# Tuning a nanobody against a bacterial HNH endonuclease

The target, a bacterial HNH endonuclease: MAAWLYDKYPYIKSYLDKPKSLEELQRNVGKLEKGYEVHHIVEQTSAERDGYSREDIDAPDNLVRIPTLKHWEITGWYMAPRKDYSGLSPREYLRGKSWDVRRKVGLDALRKFEVLKP

The starting nanobody, numbered sequentially like the target: QVQLQESGGGSVQAGGSLTLSCAASGYTYRARFMGWFRQAPGKENEGVAAIFIRAGTITYADSVKGRFTISRDNAKDTVYLRMNSLKPEDTAIYYCASVWVDVVTGEKSFYWGQGTQVTVSS

All structures here are predictions, and every effect on binding was computed from them rather than measured.

## Trial 1

The nanobody received R30→D and F110→W, and predicted binding improved. Position 30, in CDR1, had no stable contact either way. In CDR3, F110 had rested against the target's Y6, I12 and L16. Tryptophan gave up Y6, added Y15 and L69, and hydrogen-bonded to the backbone of I12. Its larger ring and NH donor plausibly suited this hydrophobic patch, though the substitutions were not tested separately. Both were kept.

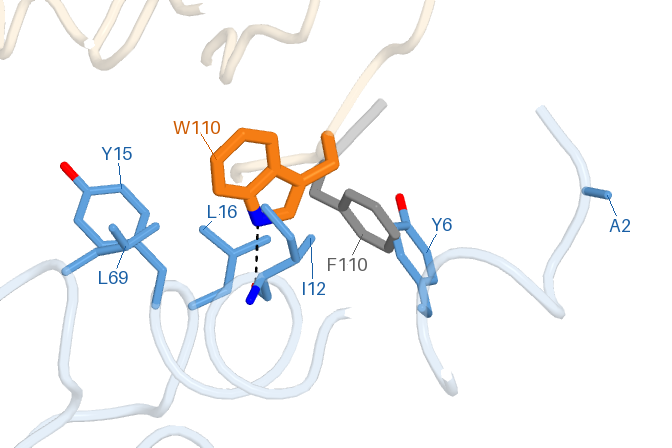
F110→W beside target Y6, I12, Y15, L16 and L69, with the old side chain gray, the new one orange and the target's residues blue. Each close-up shows one of several predicted models, with close polar atoms joined by dashes; the description keeps to bonds found in a majority of the models.

## Trial 2

T59→L with W110→H reduced predicted binding. In CDR2, leucine met the target's W72 just as threonine had. Histidine at 110 held on to target I12 and L16 but lost Y15, L69 and the backbone hydrogen bond, suggesting that a smaller, more polar ring covered the patch less well. Neither substitution was retained.

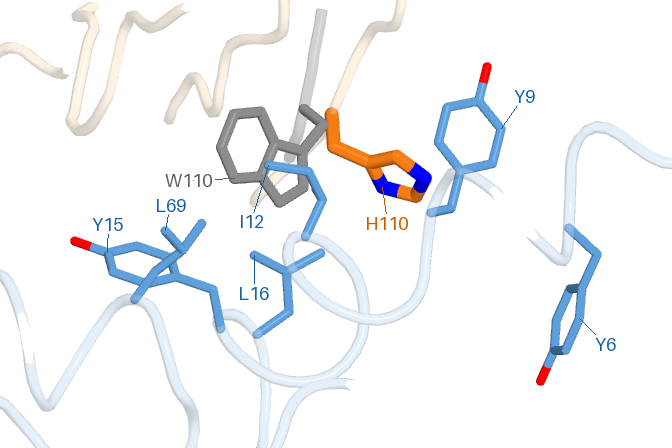
W110→H among target I12, Y15, L16 and L69.

## Trial 3

Pairing F52→H with V99→I sharply reduced predicted binding. F52, in CDR2, had lain against the target's Y15, L69, W72 and E73, and V99, in CDR3, against Y15 and L16. The variant could not be docked reliably, so its contacts are unknown. Added polarity at 52 or crowding at 99 could have been responsible, and both were discarded.

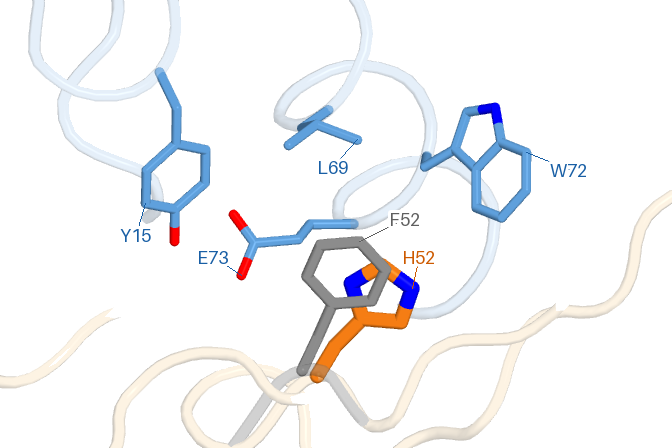
F52→H near target Y15, L69, W72 and E73.

## Trial 4

With F33→L and T59→Y, predicted binding was essentially unchanged. The smaller CDR1 leucine still touched the target's Y15 but no longer L69, while tyrosine took over threonine's contact with target W72. Both positions seemed to allow some change in size, unless a gain offset a loss. The best design so far stayed in place.

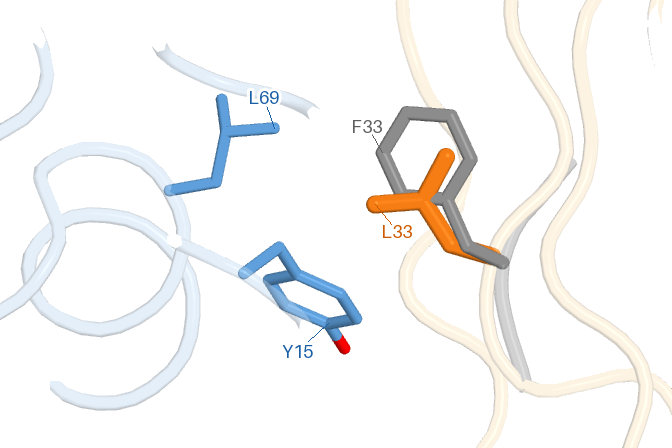
F33→L next to target Y15 and L69.

## Trial 5

F52→H, R54→N, T57→L and W110→D together reduced predicted binding severely, leaving no credible complex. The set removed two aromatic anchors, along with the salt bridge from R54, in CDR2, to the target's E114. Aspartate would be a poor match for the hydrophobic surface under W110, but no single culprit could be identified. All four were dropped.

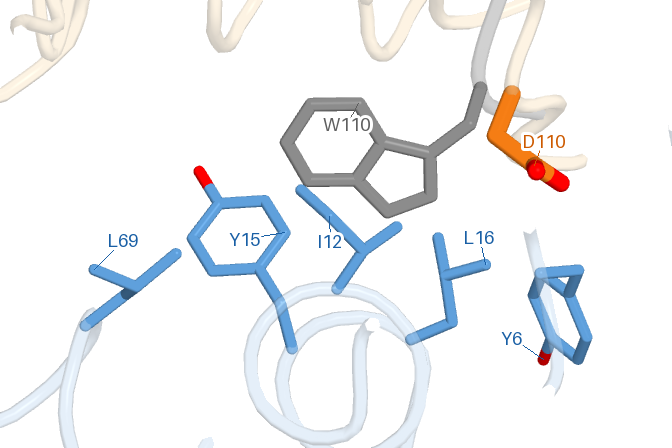
W110→D facing target I12, Y15, L16 and L69.

## Trial 6

Predicted binding was greatly reduced by F52→K and S109→D, and the nanobody's placement became uncertain. S109, in CDR3, had only grazed the target's L16, so the loss of F52 was the likelier cause. Lysine might pair with target E73, but it offers no flat ring to lay against L69 and W72. The pair was set aside.

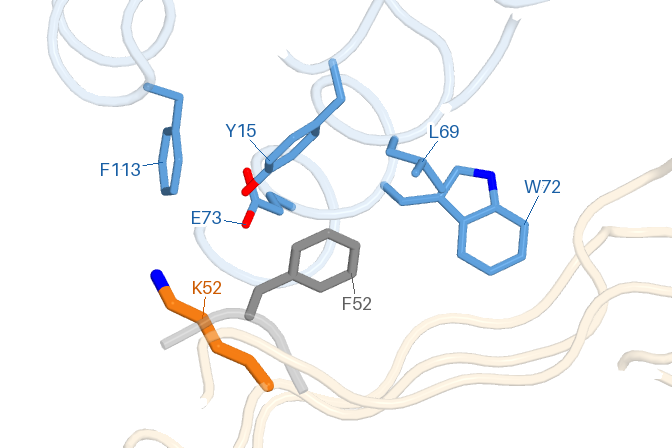
F52→K beside target Y15, L69, W72 and E73.

## Trial 7

After F33→T and R54→E, predicted binding was much reduced. Threonine gained a hydrogen bond to the target's Y15 but lost L69. R54 had formed a salt bridge with target E114 and a hydrogen bond to the backbone of K112. Glutamate made neither and, although it touched F113, sat near the equally negative E73. Charge repulsion probably contributed, and neither substitution was kept.

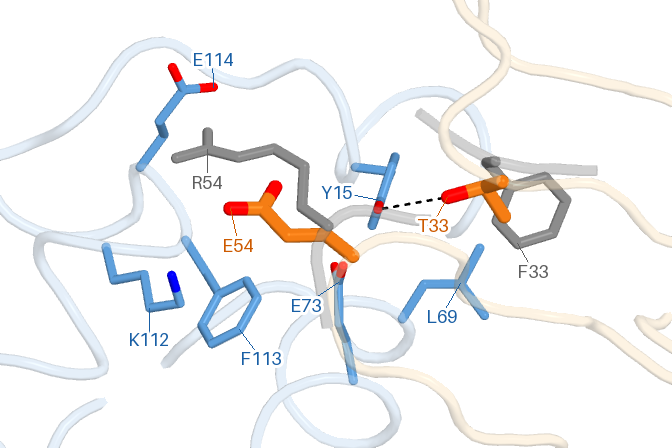
R54→E and F33→T with target Y15, L69, E73, K112, F113 and E114.

## Trial 8

The combination F52→P, A55→P, T57→K and S109→N reduced predicted binding heavily, with no dependable binding position. Besides removing the ring at 52, it put two prolines into CDR2, which may have distorted the loop. One replaced A55, whose backbone had hydrogen-bonded to the target's R82. None carried forward.

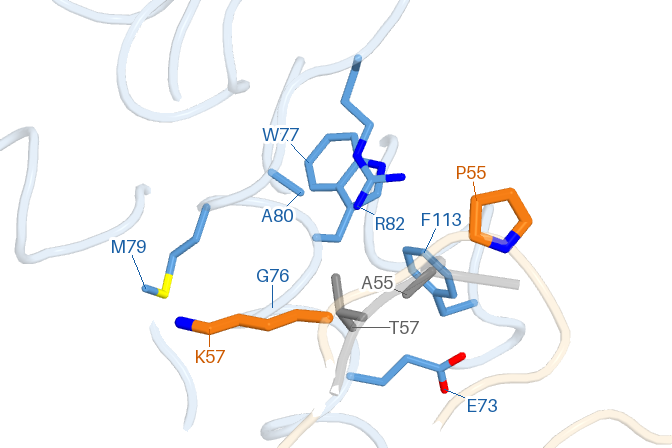
T57→K and A55→P, laid onto the earlier design's pose, near target G76, R82 and F113.

## Trial 9

R54→Q, A55→V, T59→I and S109→H left predicted binding far below that of the best design so far. Valine added a contact with the target's W77 and isoleucine one with G76, while H109 made no lasting contact. Glutamine at 54 lost both the salt bridge to target E114 and the hydrogen bond to K112. The extra packing apparently could not make up for the losses, and the variant was dropped.

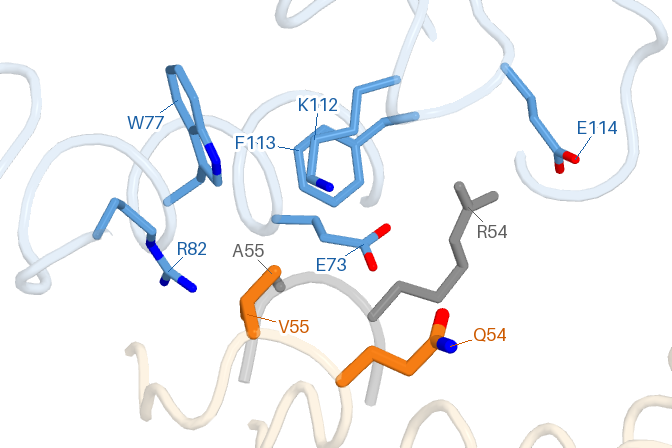
A55→V and R54→Q near target W77, R82, K112, F113 and E114.

## Trial 10

R32→E in CDR1 and G56→D in CDR2 improved predicted binding. R32 had only brushed the target's Y15 and E114, and glutamate now sat near E114, a like charge. D56 just reached target R82, where glycine had made no stable contact. A weak attraction there is conceivable, but the contacts do not really explain the gain. This became the best design so far.

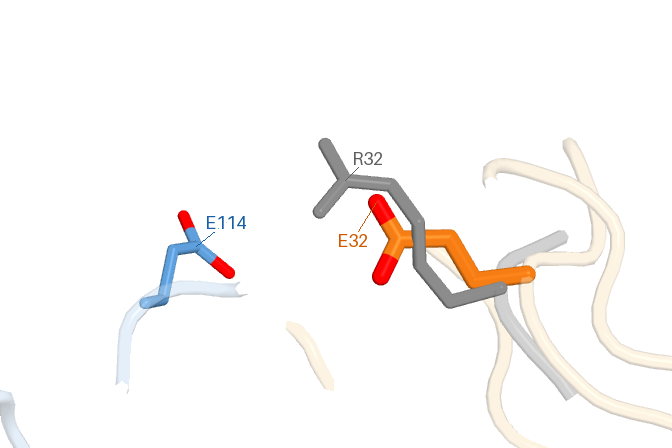
R32→E close to target E114.

## Trial 11

Two CDR2 substitutions, I53→P and T57→V, made no real difference to predicted binding. Position 53 stayed off the target, and valine, similar in shape to threonine, kept the contact with target G76. The nanobody's R54 traded its hydrogen bond to target K112 for one to Y15 and gained a salt bridge with E73, while its F52 lost Y15. These shifts may have balanced out, and the pair was not adopted here.

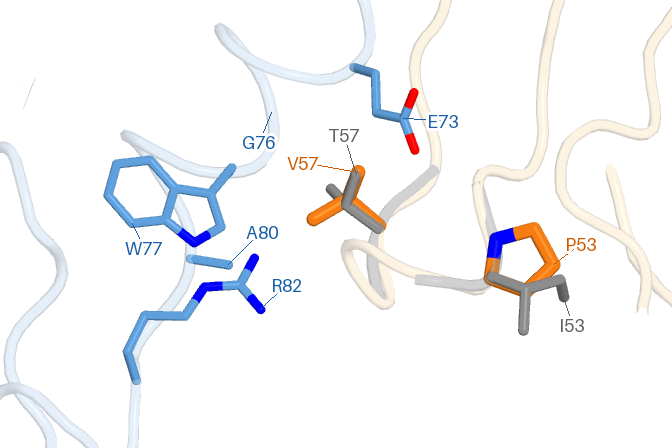
T57→V and I53→P near target E73, G76 and W77.

## Trial 12

A large reduction in predicted binding followed F33→L, R54→W, D56→Q and W110→F. L33 and Q56 preserved the previous contacts. Tryptophan at 54, however, found no stable partner to replace the salt bridge with target E114. F110 retained only target Y6 and I12, losing Y15, L16, L69 and the hydrogen bond. Both loops had probably weakened their hold, and all four were rejected.

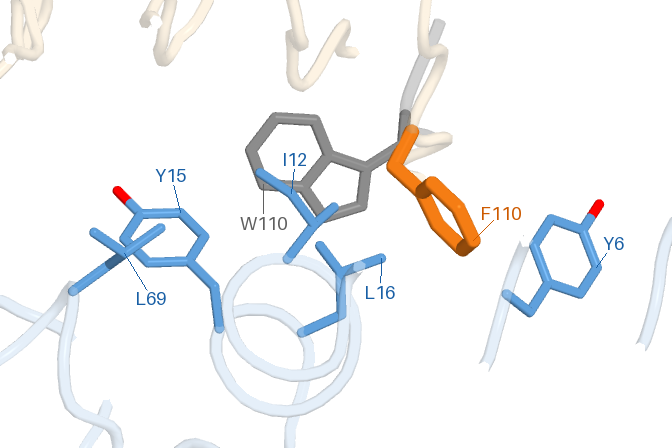
W110→F against target Y6, I12, Y15, L16 and L69.

## Trial 13

With F33→N, F52→Y, A55→F and D56→L, predicted binding was strongly reduced and no trustworthy complex emerged. Asparagine replaced a ring that had met the target's Y15 and L69, while phenylalanine added bulk where A55 had fitted against target E73 and F113. In that company, the modest change from phenylalanine to tyrosine at 52 could not be judged. None was kept.

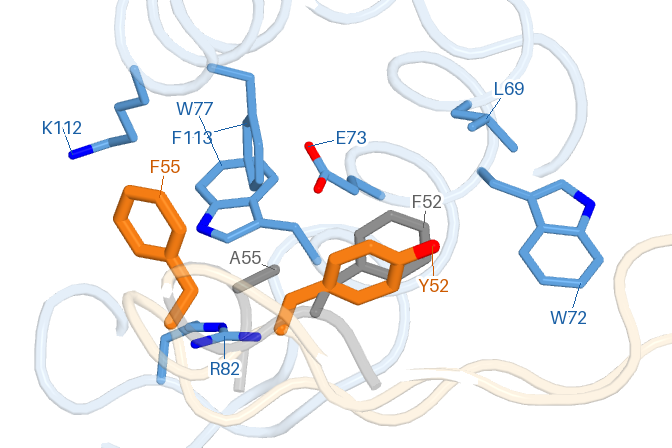
A55→F and F52→Y among target L69, W72, E73, R82 and F113.

## Trial 14

R54→E, T57→R, V99→L and K108→A also reduced predicted binding greatly, without a reliable docking position. R54 and CDR3's K108 had each formed a salt bridge with the target's E114, and this set removed both positive charges. That is a plausible cause, although the larger residues at 57 and 99 may also have interfered. The set was discarded.

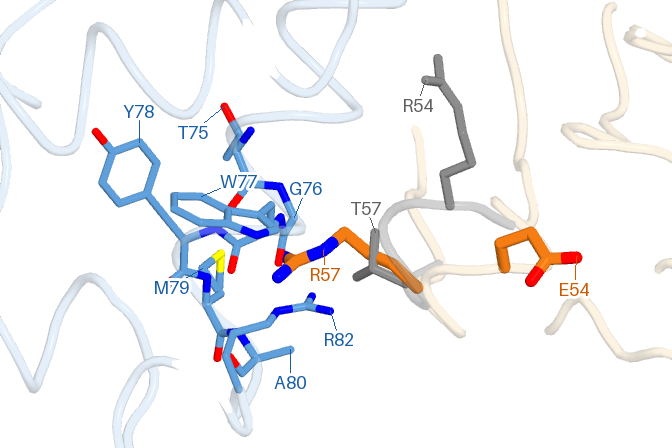
R54→E and T57→R, superimposed on the earlier design's pose, near target G76, W77 and R82.

## Trial 15

K108→T and S109→P produced a steep reduction in predicted binding. Lysine had done two jobs, lying against the target's L16 and pairing its charge with E114. Short, neutral threonine scarcely reached L16 and made no salt bridge. Proline had no stable target contact but may have strained CDR3 right beside the nanobody's W110. Neither was carried forward.

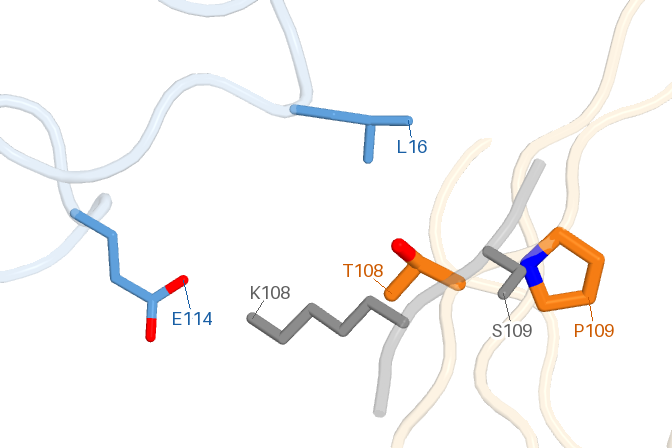
K108→T and S109→P beside target L16 and E114.

## Trial 16

Y29→F, I53→P, T57→V and S109→Y improved predicted binding, and all four were kept. Of these, only V57 consistently touched the target, at G76 as before. Elsewhere, the nanobody's E32 gained packing and a backbone hydrogen bond with target Y15, and its F33 reached I12, though a few other contacts lapsed. Since the 53 and 57 pair had been neutral in trial 11, F29 or Y109 probably mattered, perhaps by adjusting loop shape.

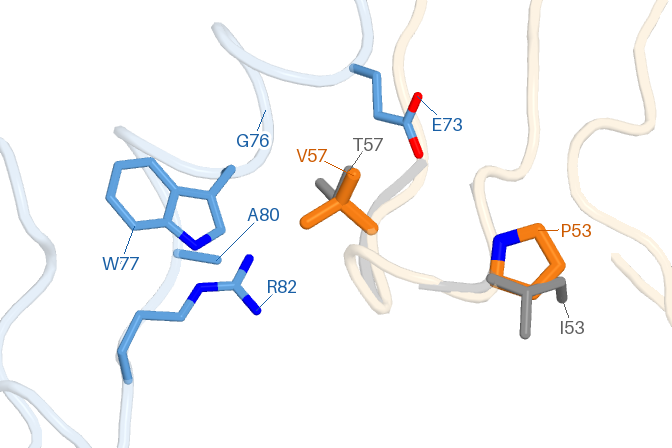
T57→V and I53→P alongside target E73, G76 and W77.

## Trial 17

Under A50→L, F52→R, K108→M and W110→F, predicted binding was drastically reduced and the complex could not be modelled with confidence. Leucine may have crowded the target's W72, which alanine had touched. The other substitutions removed the ring at 52, the charge at 108 and some aromatic surface at 110. Their effects could not be separated, and all were dropped.

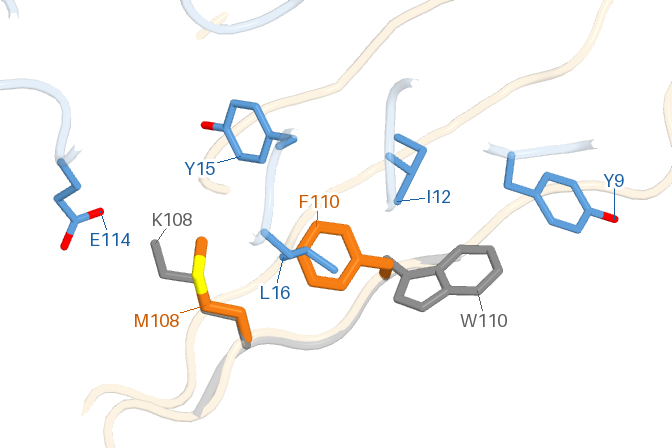
W110→F and K108→M, placed on the earlier design's pose, near target Y9, I12, L16 and E114.

## Trial 18

E32→Y with W110→F reduced predicted binding substantially. Tyrosine kept the backbone hydrogen bond to the target's Y15 but lost the packing against it. Phenylalanine touched target Y9, I12 and L16, as tryptophan had, and added L5. The contacts give little explanation for so large a drop, though it fits the earlier results favoring tryptophan at 110. Both were rejected.

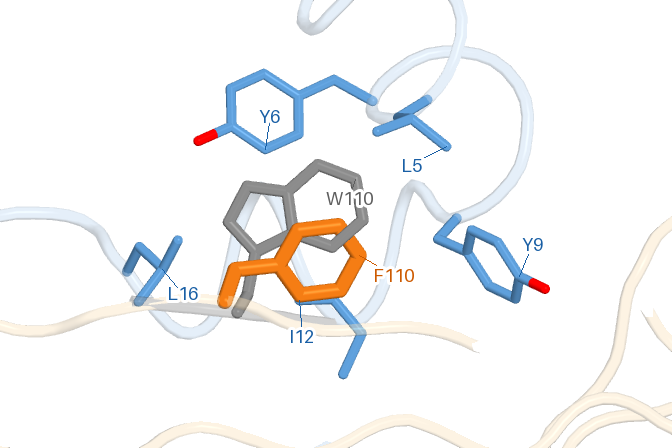
W110→F among target L5, Y9, I12 and L16.

## Trial 19

D56→G and T59→I left predicted binding about the same. Glycine gave up a faint contact with the target's R82, and isoleucine added G76 to the existing contact with W72. Neither position appeared decisive, although small effects could have cancelled. The best design so far was retained.

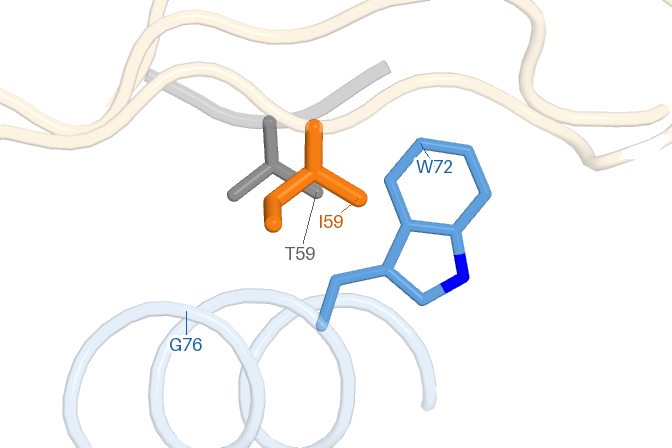
T59→I beside target W72 and G76.

## The final design and what this target wants

The best design overall came from trial 16 and carried Y29→F, R30→D, R32→E, I53→P, G56→D, T57→V, S109→Y and F110→W. Its predicted binding was greatly improved over the start, with a confidently modelled interface.

Final sequence: QVQLQESGGGSVQAGGSLTLSCAASGYTFDAEFMGWFRQAPGKENEGVAAIFPRADVITYADSVKGRFTISRDNAKDTVYLRMNSLKPEDTAIYYCASVWVDVVTGEKYWYWGQGTQVTVSS

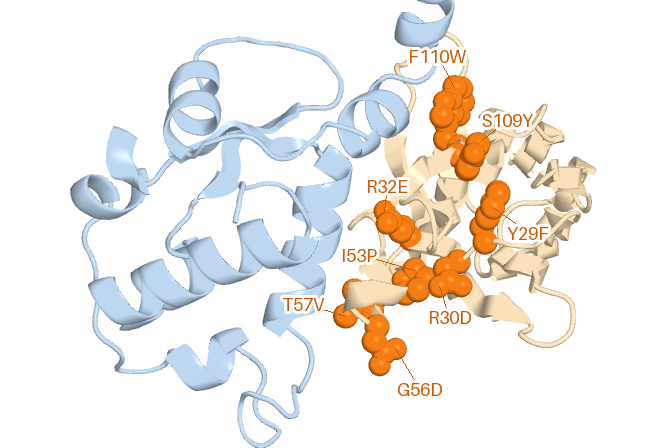
The whole final complex, with the target pale blue, the nanobody pale orange and side chains that differ from the start as orange spheres.

The predictions favor hydrophobic cover for the target's helical Y9, I12, Y15, L16, L69 and W72. The nanobody supplied it with tryptophan at 110 and phenylalanine at 52, supported by F33, V99 and the framework's F37 and W112. They also favor long, positive side chains at 54 and 108, both reaching target E114, with R54 additionally pairing with E73. The framework's E44 added a salt bridge to target K34.

Small residues at nanobody positions 50 and 55 look safest, while 59 accepted tyrosine or isoleucine without a net predicted cost. The changes to avoid are replacing F52, shrinking W110, and removing the positive charge at 54 or 108. Every variant that did so had reduced predicted binding, although each also carried other substitutions.